# Fitting a helical minibinder to a streptococcal NTF2-family protein

The surface covered by this binder was a patch of strands and connecting loops on a Streptococcus protein of the nuclear transport factor 2 family. Two helices of the 76-residue minibinder lay across it.

Target sequence: MKTKLGMMPFWVALLLMGCGSQQEQTGQIEKAQQIRTEHSQSDKKEETVLTQADKDSMIAIFEQMRQAMIDKDMATLDAILPDDYVAVHITGRTQTKAEWLADIENGEMNYYDFLDTEYSFSQEGDRVLMQVKQRIHAKIYGSEGTWSVPGDRYFQKRDGKWQIIG

Starting binder: DDEDEEKIEDLLSLFKIFFRDFLKAKKEGDGKGMKRIMQNAIKFFEENYADEDGDEEIKRLFRLFLNLLRFLANKQ

The two are predicted to dock like this:
Amino acid sequence: MKTKLGMMPFWVALLLMGCGSQQEQTGQIEKAQQIRTEHSQSDKKEETVLTQADKDSMIAIFEQMRQAMIDKDMATLDAILPDDYVAVHITGRTQTKAEWLADIENGEMNYYDFLDTEYSFSQEGDRVLMQVKQRIHAKIYGSEGTWSVPGDRYFQKRDGKWQIIG
Amino acid sequence: DDEDEEKIEDLLSLFKIFFRDFLKAKKEGDGKGMKRIMQNAIKFFEENYADEDGDEEIKRLFRLFLNLLRFLANKQ
């Protein structure tokens, strides 16, 4: 069987990571696209060269998030995710943090495994984009499968610690 | 062969996810949401299931699914 084309479609990743512009006014659209629009408005910190320790820290946080999704560990998810986190689904549908966590807890969204994960990093001003190629084994609203779904995340270092910001 | 069956099962499972969100957008009268869902389905299919020697059955199933969504989008 031929290998997958090896395309990590940039366009899909943007849609999954908050390219979902809504008819909502600037506030909601800007939060869904926080990293891109706020990039020019946040106080710009000097760019630094990412060390392997920086990358390892961001990977560890993301893998903690994925394990908490599998385990339905709501306390860990709540601690890792910012209060204004927006989950953007492959369909383009968005959920607030509270809505998404409720669907994990009530069994509407079940995550069983994350497979074939590859990470890459790019510095974007005072934020880092961690691009994630992965396959997800999940049962979402009763439909179970294993699919290639990018897991891209933006990080920012605050007070010496890396944090997911979107 | 067995890979093709697994791909078809995964595709049909994804159709259910897209269909659920599509029907919700339709019930809410969200015409822009319906169009976005169809666009995202096309992009996801192209990125995950389309290749130069892809299964014609898989492509046919996806076209049928899109036609269903377009039909429902135009139905009053």
């Amino acid at each position: 069987m031929k290998t997958k084309l090896g395309m990590m479609p940039f366009w899909v990743a943007l849609l999954l990571m908050g390219c979902g512009s809504q008819q909502e006014q600037t506030g909601q659209i800007e939060k869904a696209q926080q990293i891109r629009t706020e990039h020019s408005q946040s106080d710009k910190k000097e760019e630094t060269v990412l060390t392997q320790a920086d990358k390892d820290s961001m990977i560890a946080i993301f893998e903690q998030m994925r394990q908490a999704m599998i385990d339905k560990d709501m306390a860990t998810l709540d601690a890792i995710l910012p209060d204004d986190y927006v989950a953007v689904h492959i369909t383009g549908r968005t959920q607030t943090k509270a809505e998404w966590l409720a669907d994990i807890e009530n069994g509407e969204m079940n995550y069983y495994d994350f497979l074939d994960t590859e990470y890459s990093f790019s510095q974007e001003g005072d934020r880092v984009l961690m691009q994630v190629k992965q396959r997800i084994h999940a049962k979402i609203y009763g439909s179970e499968g294993t699919w290639s779904v990018p897991g891209d995340r933006y990080f920012q270092k605050r007070d010496g610690k890396w944090q997911i910001i979107g | 062969d067995d890979e093709d069956e697994e791909k078809i099962e995964d595709l049909l499972s994804l159709f259910k996810i897209f269909f659920r969100d599509f029907l919700k957008a339709k019930k809410e009268g969200d015409g822009k949401g319906m169009k976005r869902i169809m666009q995202n389905a096309i992009k996801f299919f192209e990125e995950n299931y389309a290749d130069e020697d892809g299964d014609e059955e898989i492509k046919r199933l996806f076209r049928l699914f899109l036609n269903l969504l377009r039909f429902l989008a135009n139905k009053q």

The patch comprised two stretches of the target, one around Ile90, Thr91 and Arg93, the other running from Ile140 past Trp147. All structures and binding effects here were computed with a model, not measured. Each new design was built from, and compared with, the best so far, called the working design.

## Design 1

Changing isoleucine 37 to glutamate made the modelled interaction far weaker. Ile37, on helix 2, had only grazed the target's Thr91, yet with glutamate no reliable pose emerged. So small a contact hardly explains that, though a charge may have disturbed the binder's own packing.

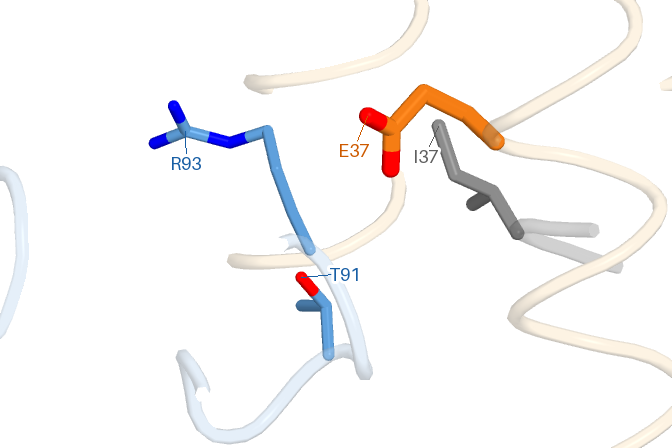
Isoleucine 37 to glutamate near Thr91 and Arg93, with the old side chain gray, the new one orange and target residues blue. The close-ups each come from a single predicted structure, whose polar contacts are dashed; the discussion ignores those that don't recur across predictions.

## Design 2

Lysine 16 to glutamine, with aspartate 51 to alanine, left the modelled interaction about level. On helix 1, Gln16 turned a faint contact with the target's Ser143 into a hydrogen bond. It also joined three binder phenylalanines against the target's Trp11, while loop position 51 stayed clear. The extra contacts brought no net gain, and neither replacement was kept.

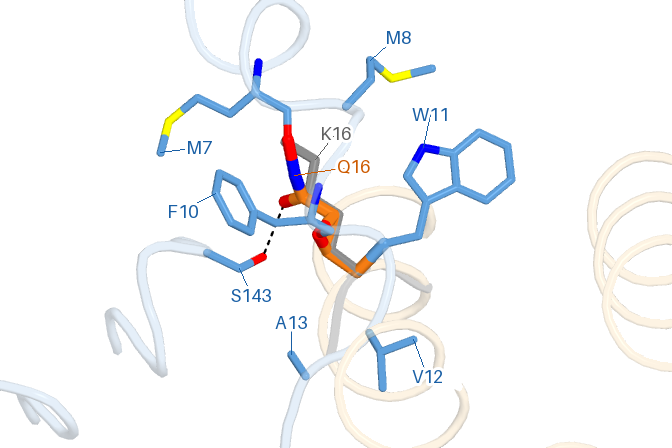
Lysine 16 to glutamine, with target residues including Trp11 and Ser143.

## Design 3

With isoleucine 17 to asparagine and tyrosine 49 to phenylalanine, the modelled interaction weakened sharply. Ile17 had nestled against the target's Ile140, Ser143 and Trp147, whereas Asn17 offered only a hydrogen bond to the Ile140 backbone. Position 49 lost a marginal touch on Trp147. Putting a polar group in a largely hydrophobic site seemed the likelier cause.

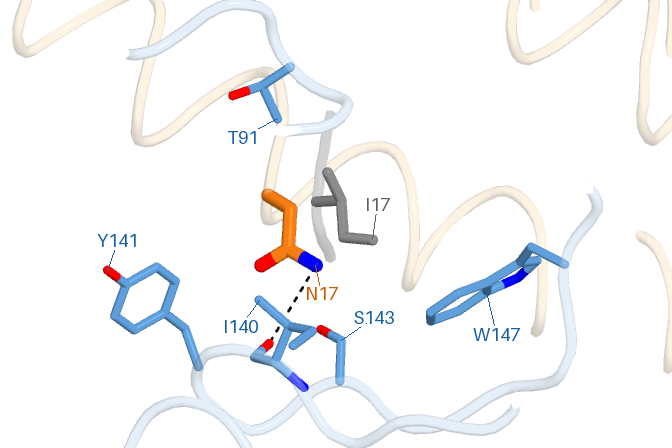
Isoleucine 17 to asparagine among the target's Ile140, Tyr141, Ser143 and Trp147.

## Design 4

Replacement of lysine 24 with serine barely moved the modelled interaction. Lys24 had sat near the target's Arg93, another positive charge, and serine made no lasting contact. Any repulsion was apparently mild, so lysine stayed.

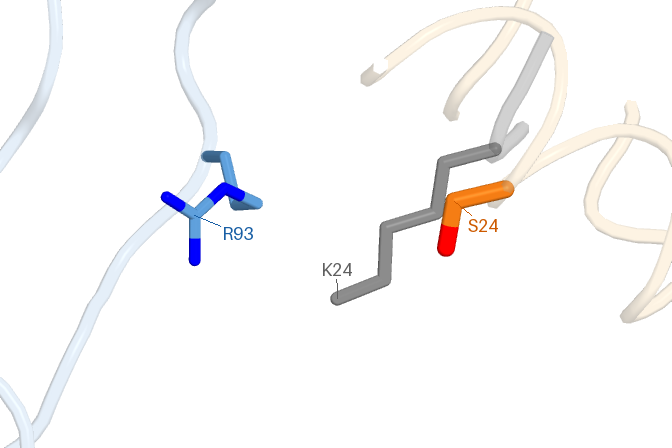
Lysine 24 to serine beside the target's Arg93.

## Design 5

Changing glutamate 47 to isoleucine strengthened the modelled interaction. Glu47, on helix 2, had made no consistent contact, but isoleucine rested against the target's Ser148 and Pro150. A branched hydrocarbon suits proline's nonpolar ring, and probably extended the buried surface. This became the working design.

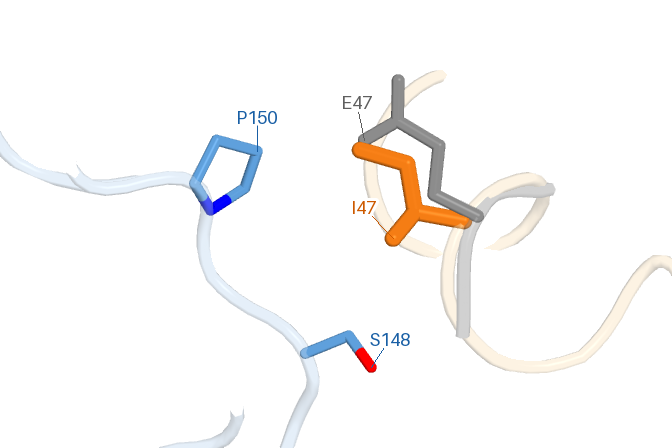
Glutamate 47 to isoleucine, with the target's Ser148 and Pro150.

## Design 6

Tyrosine 49 to phenylalanine, this time alone, left the modelled interaction essentially unchanged and was not kept. The slight touch on the target's Trp147 vanished, while the binder's Ser13 gained hydrogen bonds to Ser143 and Trp147. This pointed to Asn17 as the problem in design 3, although the working design had changed in between.

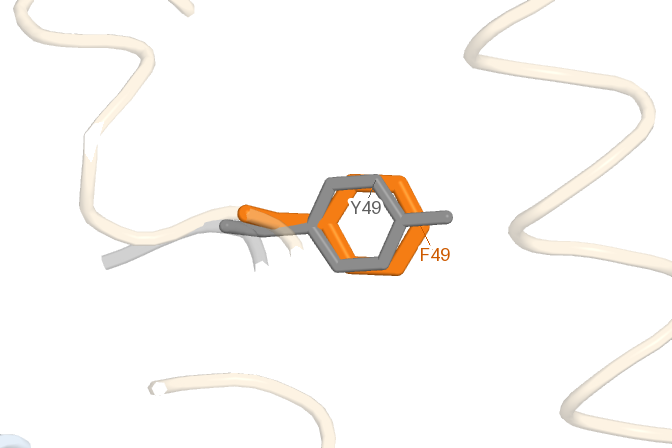
Tyrosine 49 to phenylalanine, with no target residue close enough to be drawn.

## Design 7

Arginine 20 to glycine and asparagine 40 to isoleucine together gave a much weaker modelled interaction. Glycine gave up Arg20's contact with the target's Tyr141. Ile40 lay against the target's Thr91 and Trp11, but could not reproduce Asn40's hydrogen bonds to the Ile90 and Thr91 backbone. Either loss could have mattered.

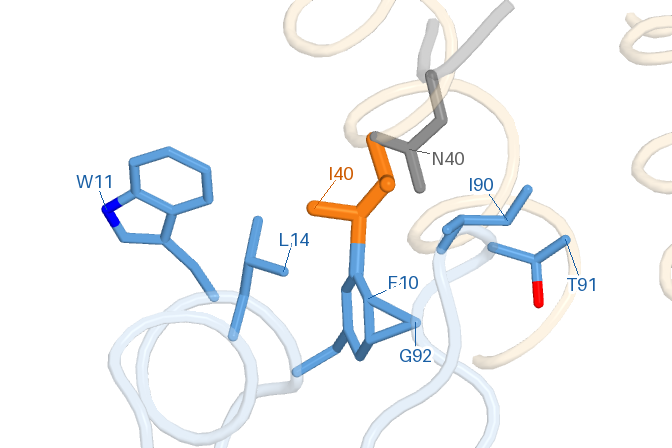
Asparagine 40 to isoleucine near the target's Trp11, Ile90, Thr91 and Gly92.

## Design 8

The modelled interaction also fell steeply with aspartate 10 to glutamate and arginine 20 to glycine. Glu10 leaned on the target's Trp147, but lacked Asp10's backbone hydrogen bond to it and its contact with Gly145. Position 20 again let go of Tyr141, and the binder's Ile17 slipped off Ile140. Glycine, which tends to destabilize helices, was the shared suspect in designs 7 and 8, though it was never tested alone.

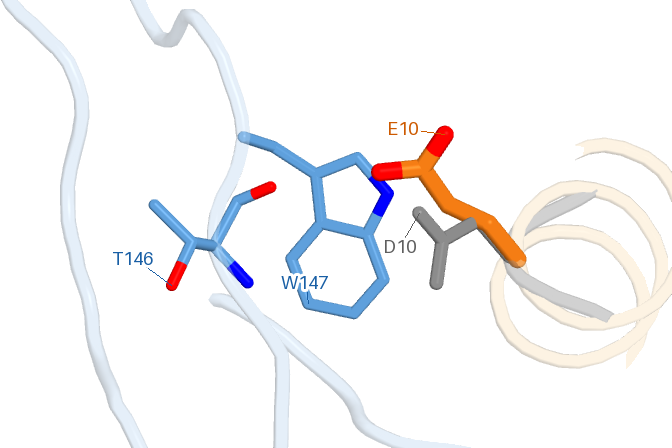
Aspartate 10 to glutamate beside the target's Thr146 and Trp147.

## Design 9

Glutamate 46 to threonine, paired with asparagine 48 to leucine, weakened the modelled interaction. Position 46 had no steady contact either way. Asn48 had touched the target's Trp147 and Ser148 and hydrogen-bonded to the Ser148 backbone, while leucine merely brushed Ser148. The binder's Phe44 and Ile47 lost contacts too, suggesting that the amide had held this end of helix 2 in place.

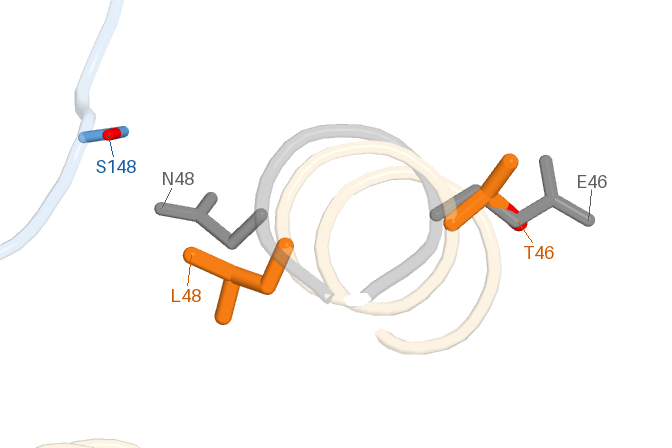
Asparagine 48 to leucine and glutamate 46 to threonine, with the target's Ser148.

## Design 10

Leucine 14 to arginine plus asparagine 40 to histidine made the modelled interaction much weaker. The binder adopted a different pose. Arg14 still met the target's Trp147, but brought a charge to a hydrophobic contact. The bulkier His40 kept the hydrogen bond to the target's Ile90 backbone and lost the one to Thr91. The two effects could not be separated.

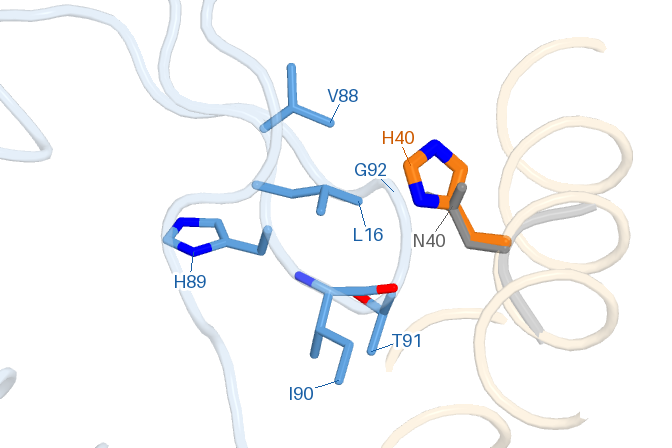
Asparagine 40 to histidine near the target's His89, Ile90, Thr91 and Gly92.

## Design 11

After aspartate 10 to asparagine and lysine 43 to arginine, the modelled interaction held steady. Asn10, similar in size to aspartate, preserved the backbone hydrogen bond to the target's Trp147 and added bonds to Trp147 and the Thr146 backbone. Position 43 formed no persistent contact. The working design stayed as it was.

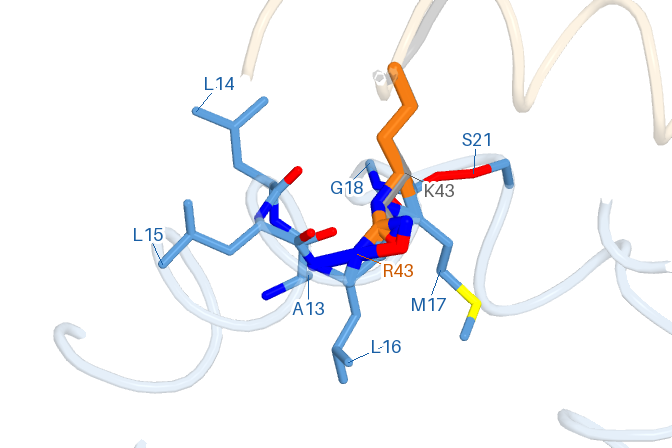
Lysine 43 to arginine, with target residues from Ala13 to Gly18 and Ser21.

## Design 12

Changing aspartate 21 to proline greatly weakened the modelled interaction. Asp21 had hydrogen-bonded to the target's Thr91 and formed a salt bridge with Arg93, whereas proline only sat against Thr91. Proline also disrupts helices, so the cost may have combined lost polar contacts with a distorted helix 1.

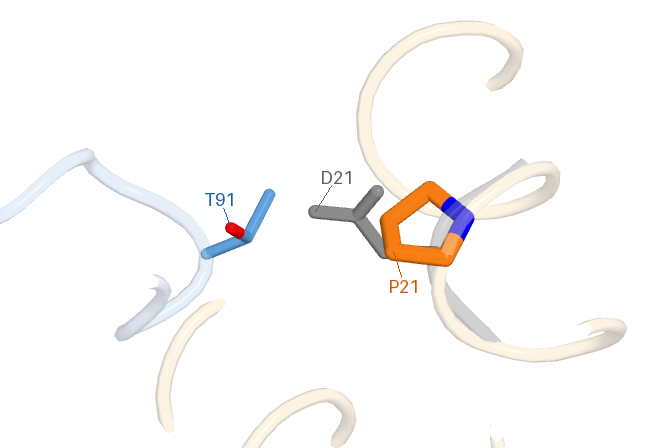
Aspartate 21 to proline next to the target's Thr91.

## Design 13

Lysine 16 to arginine and arginine 20 to histidine produced a stronger modelled interaction. Arg16 hydrogen-bonded to the target's Ser143, which lysine had scarcely reached. His20 kept the contact with Tyr141, and the binder's Ile17 and Asp21 now engaged that tyrosine as well, Asp21 through a hydrogen bond. Because Gln16 had also bonded to Ser143 without a net gain, the closer fit around Tyr141 may have mattered more. Both replacements entered the working design.

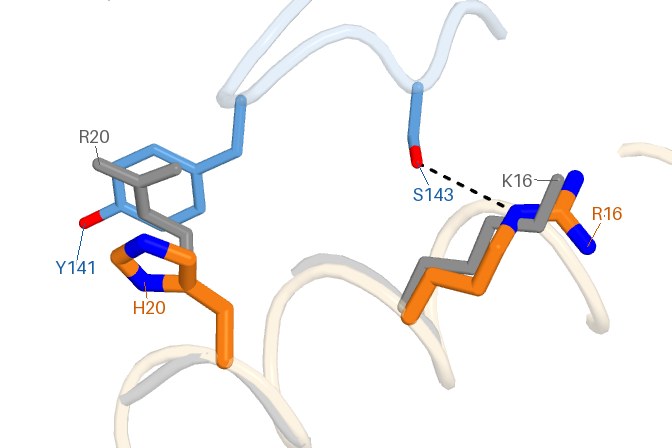
Arginine 20 to histidine and lysine 16 to arginine, with the target's Tyr141 and Ser143.

## Design 14

With serine 13 to alanine and phenylalanine 15 to glutamine, the modelled interaction grew stronger, and both were carried forward. Ala13 stayed against the target's Ser143 but gave up serine's hydrogen bond to the Glu144 backbone. Position 15 had no regular contact before or after. The contacts did not explain the gain, though alanine's preference for helices may have helped.

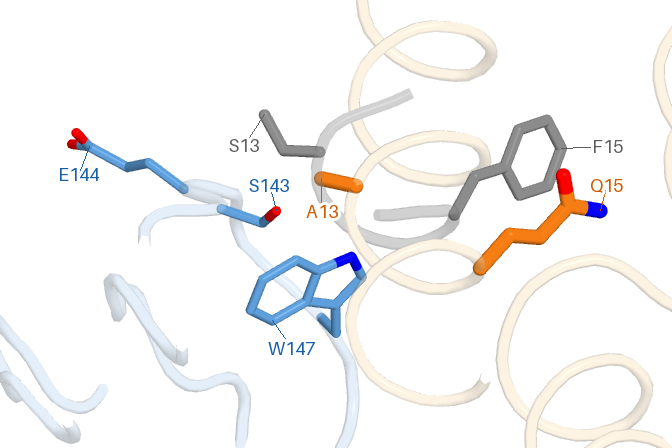
Serine 13 to alanine and phenylalanine 15 to glutamine, with the target's Ser143, Glu144 and Trp147.

## Design 15

Phenylalanine 18 to alanine and phenylalanine 44 to methionine made little difference to the modelled interaction. Ala18 lost most of the ring's contact with the target's Ile90 and Thr91, while Met44 still covered Ile90 and Val149. The binder's Leu14 and Ile17 reached Ile90 and Thr91 respectively, perhaps compensating. Both phenylalanines were retained.

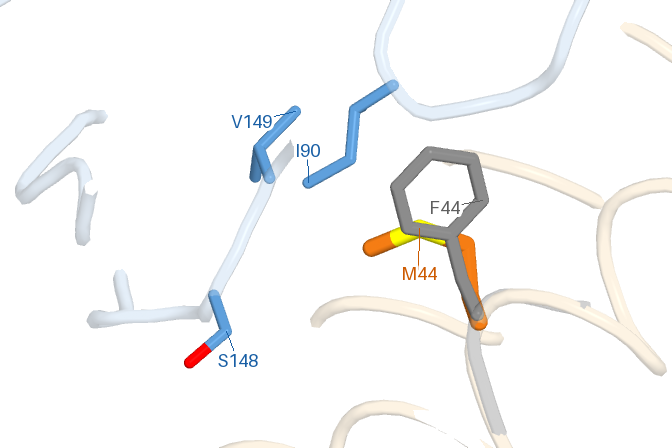
Phenylalanine 44 to methionine near the target's Ile90, Ser148 and Val149.

## Design 16

The modelled interaction stayed much the same with lysine 43 to methionine. Neither side chain engaged the target consistently, as with arginine earlier, and the replacement was dropped.

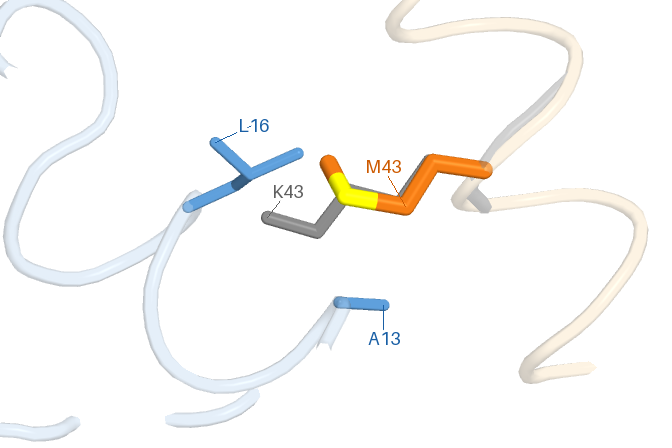
Lysine 43 to methionine, with the target's Ala13 and Leu16.

## Design 17

Isoleucine 37 to valine had no appreciable effect on the modelled interaction and was not adopted. Both residues lay against the target's Thr91. Set beside the glutamate of design 1, this suggested that nonpolar character mattered more here than exact size.

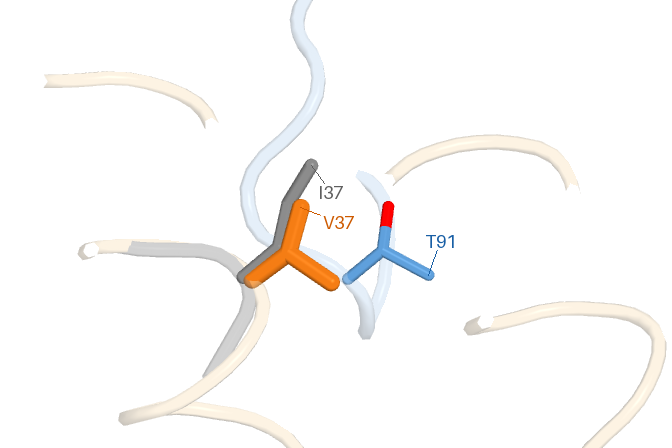
Isoleucine 37 to valine beside the target's Thr91.

## What this target wants

Design 14 was the best overall, carrying Ala13, Gln15, Arg16, His20 and Ile47. Its modelled interaction was far stronger than the starting binder's, and its interface was predicted with confidence.

Final binder: DDEDEEKIEDLLALQRIFFHDFLKAKKEGDGKGMKRIMQNAIKFFEINYADEDGDEEIKRLFRLFLNLLRFLANKQ

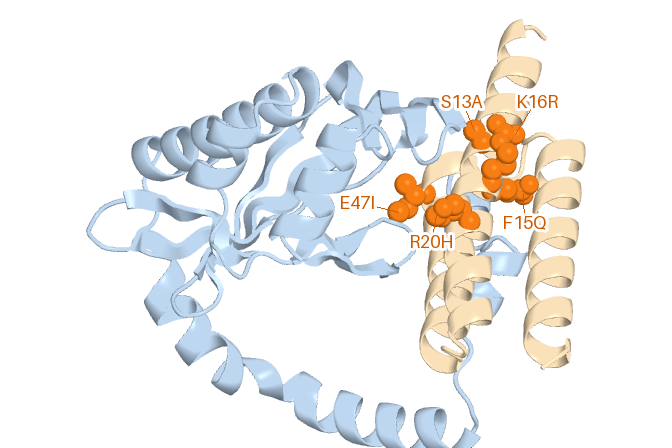
The final complex, with the target pale blue, the binder pale orange and side chains that differ from the start as orange spheres.

The predictions favored hydrophobic side chains at binder positions 14 and 17 against the target's Trp147 and Ile140, at 37 against Thr91, at 44 against Ile90 and Val149, and at 47 against Ser148 and Pro150. Around these they favored precise polar partners: Asp21 for the target's Thr91, Arg93 and Tyr141, and Asn40 and Asn48 for its backbone. Binder position 10 accepted aspartate or asparagine. Arg16 with His20, and Ala13 with Gln15, were favored as pairs, while positions 24, 43 and 49 were tolerant.

The predictions disfavored glutamate at binder position 37 and proline at 21. On evidence from paired replacements, they also argued against glycine at 20, a charge at 14, a polar residue at 17, glutamate at 10, and giving up either backbone-binding asparagine.